Side-chain replacements in an antibody Fv modelled against a Mesorhizobium DUF2188 protein

A phenylalanine near the amino terminus is the most distinctive residue of the site considered here, an aromatic ring at the start of a helix rich in small hydrophobic and acidic side chains. The target is a DUF2188 domain-containing protein from Mesorhizobium sp., possibly a single domain of it, and the binder is an antibody Fv. All structures and binding effects described here are computed, and none is measured.

Target sequence: MKFIDAVAKEAANHAPTSVEIFSDSGHWYCRVRRGDEKTRPMGPYTKQQAERIQEARRMLIAESGTSRIMFE

Starting design: VH: QVQLVQSGAEVRKPGASVTVSCKTSGYTFTDYYTVWVRQAPGQGLEWMGVINNLLGTTYFAQKFKGRVTLTRDTSTSTVFMELSSLRSDDTAIYYCARLKVYLRDGVWILIIDFWGQGTLVTVSS VL: DIVMTQSPLSLPVTPGEAASISCRSSQSLLYKGGNQVLDWYLQKPGQSPQLLIYLASERFTGVPHRFSGSGSGTEFTLKISRVEAEDVGVYYCMQIIDGITFGQGTKVEIK

Computed backbone of the complex, before any changes:
């Protein structure tokens, strides 16, 4: 394994879990990320729906720790 | 502002060991790695090793494996480099530097962006 | 191991002239996402190295636009469009793909 890949893998394994929202063609989506790992986008939603889901997922992750992905 | 402040100059005899410290400020210490690079008089830059400030895991240039020890103290945001079995050709300025590792557009990027002031280590009989 | 070879090793310039420094790697520096993982540093006399360019062509924060980087694969170039007195020092290319290795350095001086 090359040095850059070893460092990247180590960093990814310790990256915080985050909940992202984004728009595509007027529809909004939500996904969970930890380093290089991402869930499939959930949606389509309205912007307001995506924001509520983002906050709810952030709360669940905070309660269960950063290593859990509740969509799966 | 990001700072890496190194300990003062050292003089040693061949066969001894030396430790150089690197005290950091202006950033979250455990979010970064620290790189050690040396420069012999009139010569270029030579990588020695890297430490993950959070985990304490280390990576070394093959030339230095077995002679270099890297440690850190997260409570003081300080990294230590010890070089053992010193020889006269170990006379050099030793630098610590910050390695930023971050994700951009799905790809990890590694950047050595800020350096300490350097520490002269002189090894002479 | 990836060997980094710079040319020229010494580059005397007149103030206001352009300067060009070449760096060749023994292996391709092309990485994931199309990134060319080649960085440039300047070490001014009596100072620590400072980052100028990363990913072959990205200027680091605060670096004047007279510095530009280009290249791909195994061949890279740093250009200074109009050399100023503060630009004197030794320029190093560096790769971080397989360990960390630097070129030998190019000493830029005012003649």
């Amino acid at each position: 394994m090359k040095f850059i890949d070893a460092v990247a893998k180590e960093a990814a394994n310790h990256a915080p879990t985050s909940v992202e929202i984004f728009s595509d063609s007027g529809h909004w989506y939500c996904r969970v990320r930890r380093g290089d790992e991402k869930t499939r986008p959930m949606g389509p939603y309205t912007k307001q729906q995506a924001e509520r889901i983002q906050e709810a997922r952030r709360m669940l992750i905070a309660e269960s720790g950063t290593s859990r992905i509740m969509f799966e | 502002q990001v700072q890496l402040v190194q300990s003062g100059a050292e003089v040693r005899k061949p066969g001894a060991s030396v430790t150089v410290s690197c005290k950091t400020s202006g950033y979250t210490f455990t979010d970064y790695y620290t790189v050690w690079v040396r420069q012999a008089p009139g010569q270029g830059l030579e990588w020695m090793g890297v430490i993950n400030n959070l985990l304490g895991t280390t990576y070394f240039a093959q030339k230095f494996k077995g002679r270099v020890t890297l440690t850190r103290d997260t409570s003081t945001s300080t990294v230590f480099m010890e070089l053992s079995s010193l020889r006269s050709d170990d006379t050099a300025i030793y630098y610590c530097a910050r390695l930023k590792v971050y994700l951009r557009d799905g790809v990890w990027i590694l950047i050595i962006d800020f350096w300490g002031q350097g520490t002269l280590v002189t090894v002479s009989s | 191991d990836i060997v980094m070879t710079q040319s020229p090793l010494s580059l005397p310039v007149t103030p206001g002239e352009a300067a060009s420094i070449s760096c060749r790697s023994s292996q391709s520096l092309l990485y994931k996402g199309g990134n060319q993982v080649l960085d440039w540093y300047l070490q001014k006399p009596g100072q620590s190295p400072q980052l100028l360019i990363y990913l072959a062509s990205e200027r680091f924060t605060g670096v004047p636009h007279r510095f530009s980087g280009s290249g791909s694969g195994t061949e890279f170039t740093l250009k200074i469009s109009r050399v100023e007195a503060e630009d004197v020092g030794v320029y190093y290319c560096m790769q971080i793909i397989d360990g960390i290795t630097f070129g030998q350095g190019t000493k830029v001086e005012i003649k």

Residues are numbered sequentially along each chain, without an antibody numbering scheme, and those of the binder are labelled heavy or light.

In the starting model, target Phe3 is enclosed by heavy Trp47, Val50 and Tyr59 and light Ile96 and Ile100. Heavy Val101, Trp108 and Leu110 cover the adjoining hydrophobic face of the helix. Target Glu10 accepts hydrogen bonds from heavy Tyr33, Asn52, Thr57 and Tyr59, and target Asp5 pairs with light Tyr31 and Lys32. Each variant is made from, and compared with, the best design so far.

1. Heavy Asp105 to Asn leaves predicted affinity essentially unchanged. The replacement removes a negative charge from CDR-H3 while preserving shape. Neither side chain holds a steady contact with the target in this pose, so the charge probably matters little here. The starting design is kept.

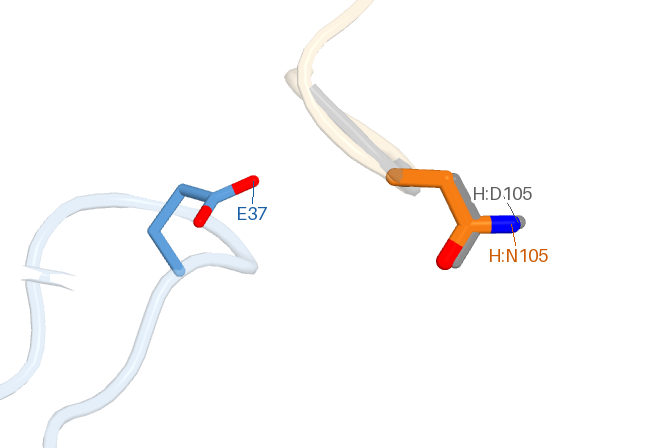
Heavy Asp105 to Asn near target Glu37, with the old binder overlaid on the new pose, the old side chain in gray, the new in orange and the target in blue. Here and below, any dashes link polar atoms that lie close in one sampled model; the discussion ignores those that don't recur across predictions.

2. For heavy Leu54 to Tyr, the predicted effect is neutral. This CDR-H2 position has no lasting contact with the target as either leucine or tyrosine. Nearby, heavy Tyr59 comes to rest against target Glu10, with no evident benefit, and the starting design again stands.

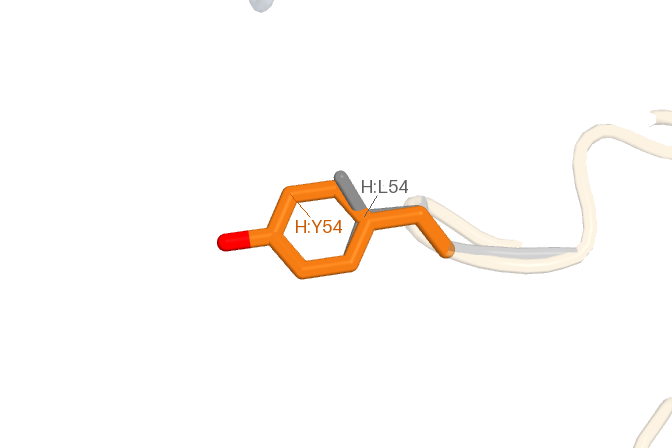
Heavy Leu54 to Tyr, with the old binder overlaid on the new pose and no target residue near enough to draw.

3. Heavy Lys100 to Asn together with light Ile97 to Leu is predicted to stabilize the complex. The lysine in CDR-H3 has no steady partner, whereas the asparagine hydrogen-bonds to target Arg58. The binder shifts and CDR-H1 engages the same region: the backbone of heavy Asp31 bonds to target Arg58, and heavy Tyr32 lies against that arginine while bonding to target Glu55. In CDR-L3, light Leu97 keeps the side-chain and backbone contacts with target Ile4 but gives up the backbone bond to target Phe3. Removing a positive charge plausibly lets the heavy chain approach the arginine, although the variant does not separate the replacements. Both are carried forward.

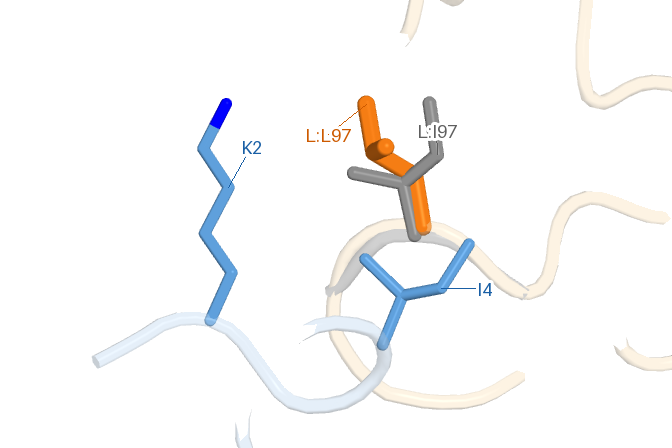
Light Ile97 to Leu beside target Lys2 and Ile4, with the old binder overlaid on the new pose.

4. With heavy Leu110 to Phe, predicted affinity is lower. The leucine in CDR-H3 sits against target Ile4 and Val7, and the ring reaches target Ala8 as well. However, light Tyr31 no longer rests on target Asp5, light Asp98 leaves target Lys2, and a backbone hydrogen bond from heavy Gly106 to target Glu20 disappears. The larger side chain may crowd a space that leucine already fills, and the leucine is retained.

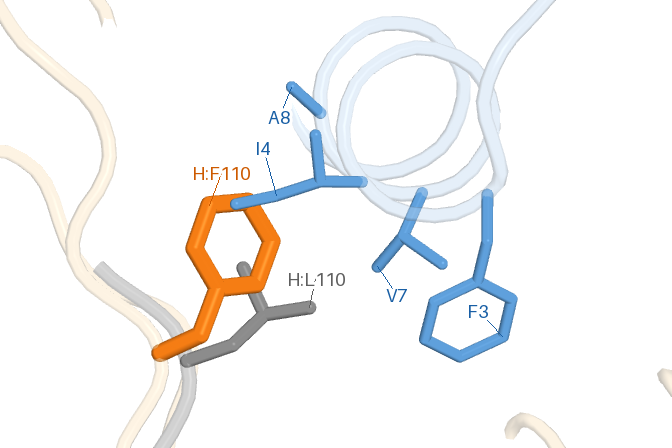
Heavy Leu110 to Phe with target Phe3, Ile4, Val7 and Ala8.

5. The combination of heavy Val101 to Phe and light Lys32 to Arg is disfavored by the calculation. The phenylalanine abandons the valine's contact with target Val7, instead touching target Ala11 and bonding through its backbone to target Arg58. In CDR-L1, arginine preserves the lysine's salt bridge with target Asp5, and light Leu97 gains a contact with target Lys2. A poorer fit at target Val7 is a reasonable explanation, but the arginine cannot be excluded. Neither replacement is kept.

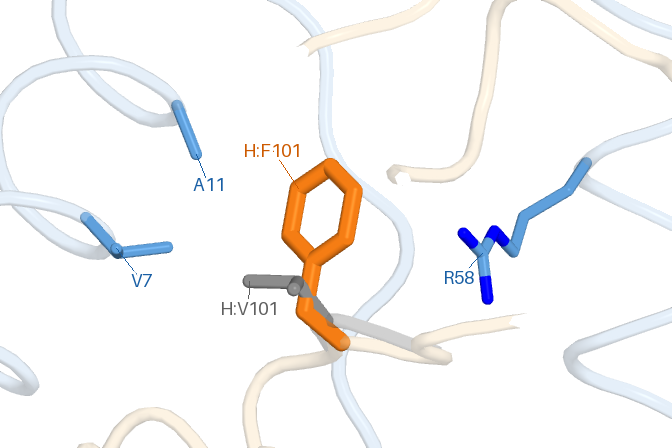
Heavy Val101 to Phe with target Val7, Ala11 and Arg58.

6. Heavy Tyr27 to Ile, heavy Trp108 to Leu and light Glu58 to Gln are together predicted to destabilize the complex severely. The tryptophan spans target Ala8, Ala11 and Ala12, a flat patch suited to a broad ring, while the leucine reaches only target Ile4 and Ala8. The neutral glutamine forfeits a salt bridge to target Lys47, and the isoleucine loses the tyrosine's glancing contact with target Glu55 and Met59. The binder moves, bringing heavy Leu54 against target His14 but detaching heavy Asp31 and Tyr32 from target Arg58 and Glu55. Any of the replacements could contribute, and all are discarded.

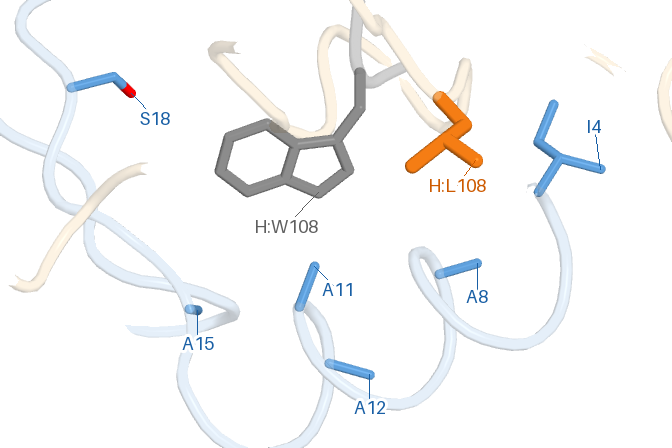
Heavy Trp108 to Leu with target Ile4, Ala8, Ala11, Ala12, Ala15 and Ser18.

7. Predicted affinity is higher with light Glu58 to Asp. The shorter acid in CDR-L2 keeps the salt bridge to target Lys47 and now also nestles against that lysine. CDR-H3 adjusts too: heavy Tyr102 bonds to target Glu51, and heavy Asp105 bonds to target Ser23 and contacts target Trp28, although heavy Gly106 releases target Glu20. Because the charge is unchanged, the gain presumably comes from geometry, with the shorter link allowing a closer fit. This variant becomes the best design so far.

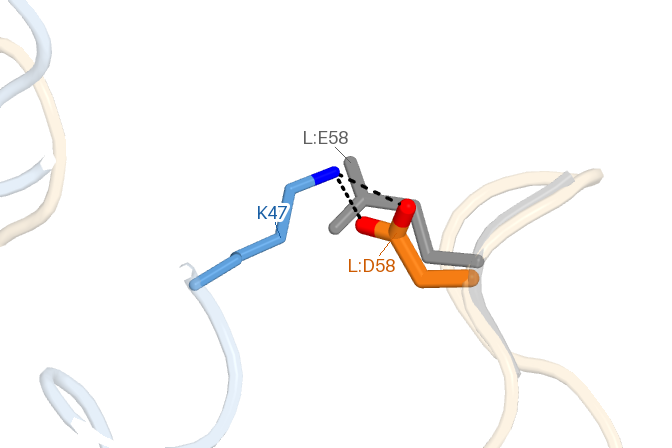
Light Glu58 to Asp with target Lys47.

8. Heavy Asn100 to Lys with light Leu97 to Ile, which restores the starting residues at both positions, has a strongly negative predicted effect. The lysine fails to maintain the hydrogen bond to target Arg58, and heavy Asp31 and Tyr32 again lose their hold on target Arg58 and Glu55. Recovery of the backbone bond from light Ile97 to target Phe3, and a new contact between heavy Leu103 and target Arg33, do not compensate. The result supports the pair from variant 3, still without dividing the credit, and that pair stays.

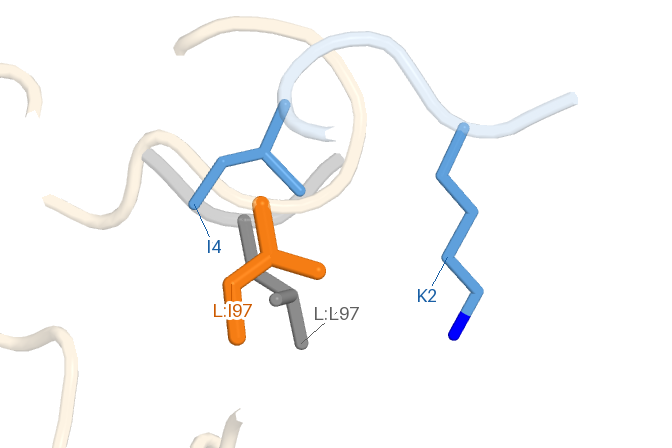
Light Leu97 to Ile with target Lys2 and Ile4.

9. Heavy Asp31 to Lys makes predicted affinity much lower. The aspartate bonds to target Arg58 through its backbone, which a lysine could in principle also do, yet the lysine makes no steady contact. The binder is displaced, heavy Tyr32 leaves target Glu55 and Arg58, and heavy Thr28 leaves target Ala62. The likely cause is the reversal of charge beside the arginine, suggesting that a side chain can matter even when the visible bond belongs to the backbone. The aspartate is retained.

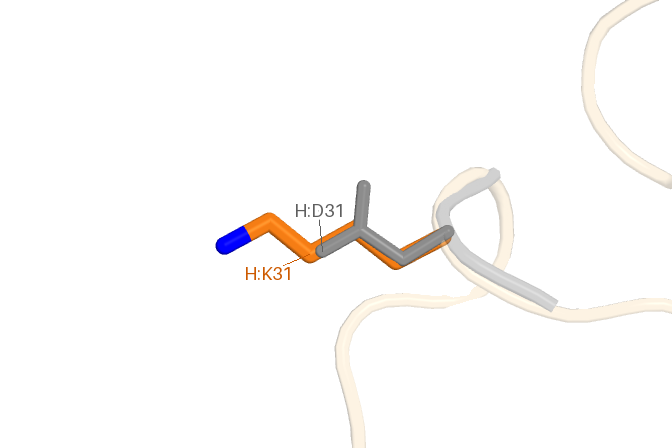
Heavy Asp31 to Lys, with the old binder overlaid on the new pose and no target residue within drawing range.

10. Heavy Leu103 to Met, Arg104 to Lys and Asp105 to Asn are, as a set, strongly disfavored by the calculation. In the best design so far, this stretch of CDR-H3 runs along a target strand, with heavy Leu103 and Asp105 pairing backbone to backbone with target Ile21. Heavy Arg104 lies against target Ile21 and Trp28 and forms a salt bridge with target Glu51. After replacement, the methionine touches only target Asp36, the lysine and asparagine have no steady partners, and the binder shifts, losing CDR-H1 contacts as well. Chemically conservative changes thus appear able to undo the strand pairing when combined. None is kept.

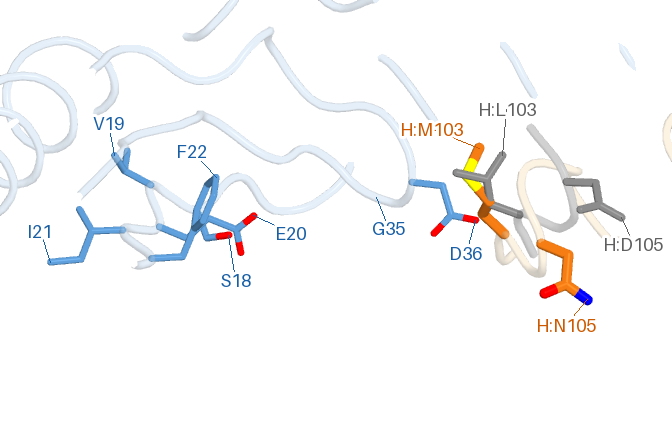
Heavy Leu103 to Met and Asp105 to Asn with target Ser18 through Phe22, Gly35 and Asp36.

11. Light Gly99 to Ser produces no appreciable change in predicted affinity. Both residues only graze target Phe3 from CDR-L3, and the added hydroxyl finds no partner on the target. A small side chain seems to be tolerated here, but the glycine stays.

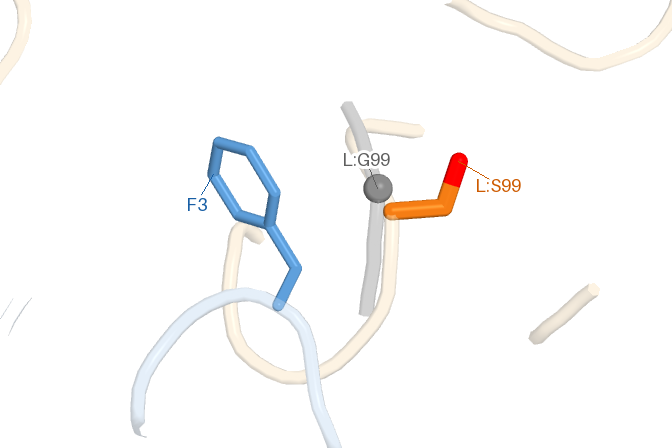
Light Gly99 to Ser with target Phe3.

12. For heavy Leu54 to Tyr, heavy Asp105 to Asn and light Phe60 to Tyr together, the predicted effect is positive. Neither tyrosine contacts the target steadily, and the asparagine reproduces the aspartate's interactions with target Ile21, Phe22, Ser23 and Trp28. Heavy Tyr102 settles against target Glu51, while heavy Leu103 loses a backbone bond to target Gln54. These small changes do not clearly explain the gain. The heavy-chain replacements are individually neutral in variants 1 and 2, but in a different pose, so light Tyr60 cannot simply take the credit. The intact strand pairing does suggest that the disruption in variant 10 involves heavy positions 103 or 104. All three replacements are carried forward.

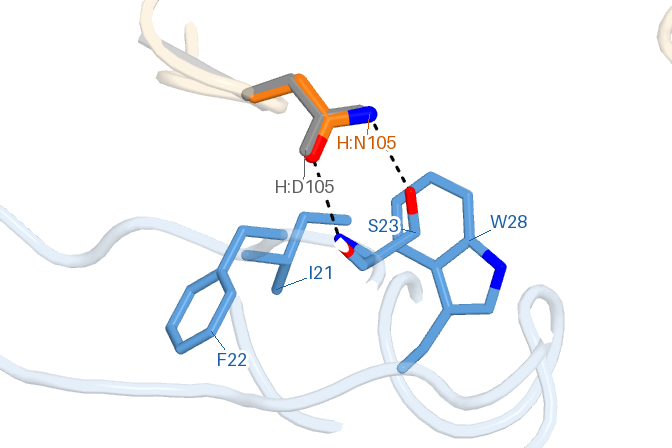
Heavy Asp105 to Asn with target Ile21, Phe22, Ser23 and Trp28.

13. Heavy Tyr54 to Asn is predicted to destabilize the complex. Neither residue has a steady target contact, so the effect appears indirect. Heavy Asn52 no longer lies against target Glu10 and heavy Tyr102 leaves target Glu51, while backbone bonds return from heavy Leu103 to target Gln54 and from heavy Gly106 to target Glu20. Since leucine and tyrosine perform alike in variant 2, a bulky, largely nonpolar side chain may help to shape CDR-H2. The tyrosine remains.

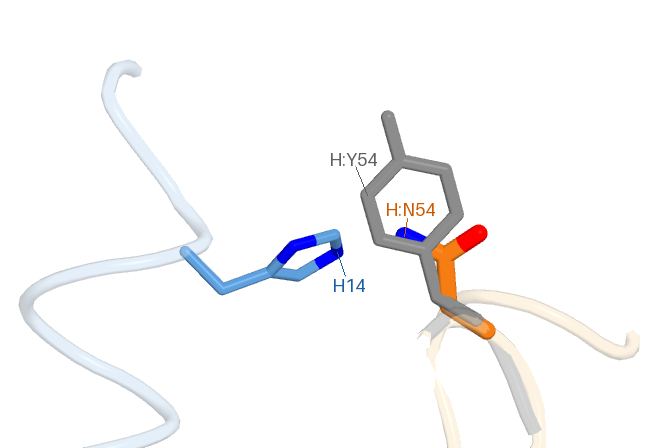
Heavy Tyr54 to Asn near target His14.

14. The calculation disfavors heavy Tyr33 to Phe combined with heavy Leu55 to Asp. The phenylalanine still rests on target Val7 and Glu10 but lacks the hydroxyl that bonds to the glutamate. The aspartate exchanges the leucine's close fit against target Glu10 and His14 for a hydrogen bond to the histidine, and places a negative charge near the glutamate. Heavy Thr57 also loses its bond to target Glu10, and new contacts elsewhere, such as heavy Val101 with target Ala11, do not make up the difference. Both replacements plausibly worsen the surroundings of the glutamate, and neither is adopted.

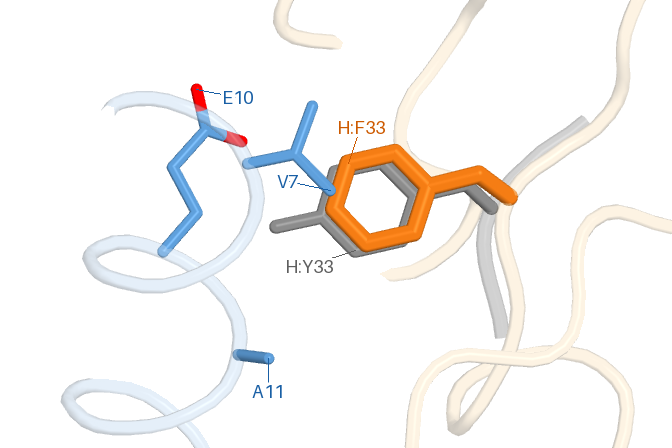
Heavy Tyr33 to Phe with target Val7, Glu10 and Ala11.

15. Predicted affinity is far lower with heavy Thr28 to His and heavy Arg104 to Tyr. The histidine keeps the threonine's contact with target Ala62. The tyrosine stays against target Trp28 and replaces the arginine's like-charge approach to target Lys47 with a hydrogen bond, but loses both the contact with target Ile21 and the salt bridge to target Glu51. Heavy Tyr102 also leaves that glutamate, and heavy Asn105 separates from target Trp28. The pattern points toward loss of the arginine, though this replacement is not tested alone. Both are discarded.

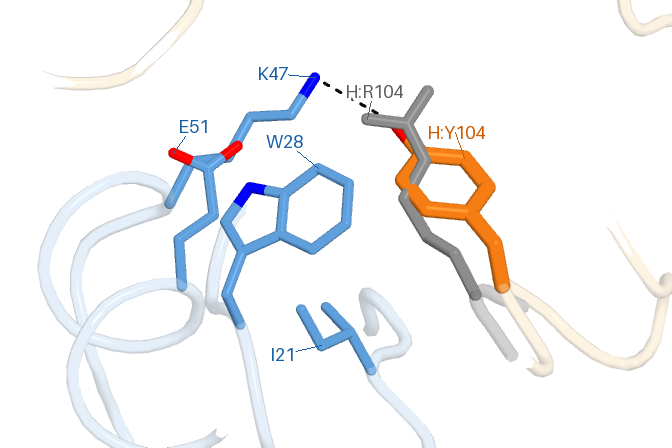
Heavy Arg104 to Tyr with target Ile21, Trp28, Lys47 and Glu51.

The best design overall is variant 12, which carries heavy Leu54 to Tyr, Lys100 to Asn and Asp105 to Asn, and light Glu58 to Asp, Phe60 to Tyr and Ile97 to Leu. Its predicted affinity is much higher than that of the starting design, and its interface is modelled with confidence.

Final design: VH: QVQLVQSGAEVRKPGASVTVSCKTSGYTFTDYYTVWVRQAPGQGLEWMGVINNYLGTTYFAQKFKGRVTLTRDTSTSTVFMELSSLRSDDTAIYYCARLNVYLRNGVWILIIDFWGQGTLVTVSS VL: DIVMTQSPLSLPVTPGEAASISCRSSQSLLYKGGNQVLDWYLQKPGQSPQLLIYLASDRYTGVPHRFSGSGSGTEFTLKISRVEAEDVGVYYCMQILDGITFGQGTKVEIK

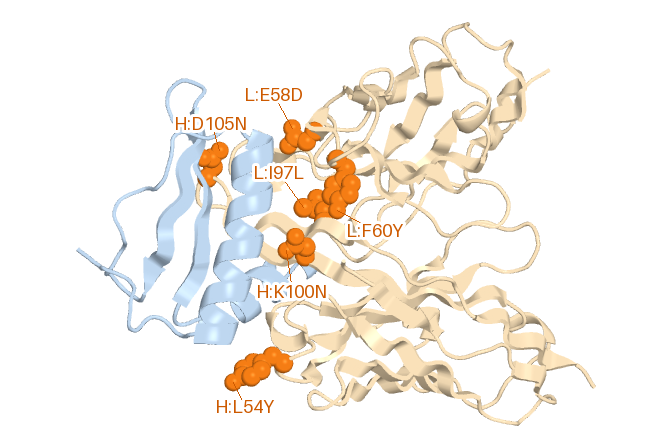
The final complex, with the target in pale blue, the binder in pale orange and side chains that differ from the start as orange spheres.

On the target's first helix, the predictions favor a hydrophobic enclosure for target Phe3, modest aliphatic side chains at heavy 101 and 110 against target Val7 and Ile4, and a broad ring at heavy 108 over the alanines. They favor neutral hydrogen-bond donors around target Glu10, including heavy Tyr33, and retain a positive partner for target Asp5.

Beyond that helix, they favor asparagine at heavy 100 and aspartate at heavy 31 beside target Arg58, tyrosine at heavy 32 for target Glu55, and a short acid at light 58 for target Lys47. Heavy 103 to 105 should preserve the backbone pairing with target Ile21, with arginine at heavy 104 reaching target Glu51 and Trp28. Several of these preferences rest on combined replacements and are therefore tentative. The predictions argue against lysine near target Arg58, an acid beside target Glu10, aromatic rings in the snug aliphatic positions, and a small polar residue at heavy 54.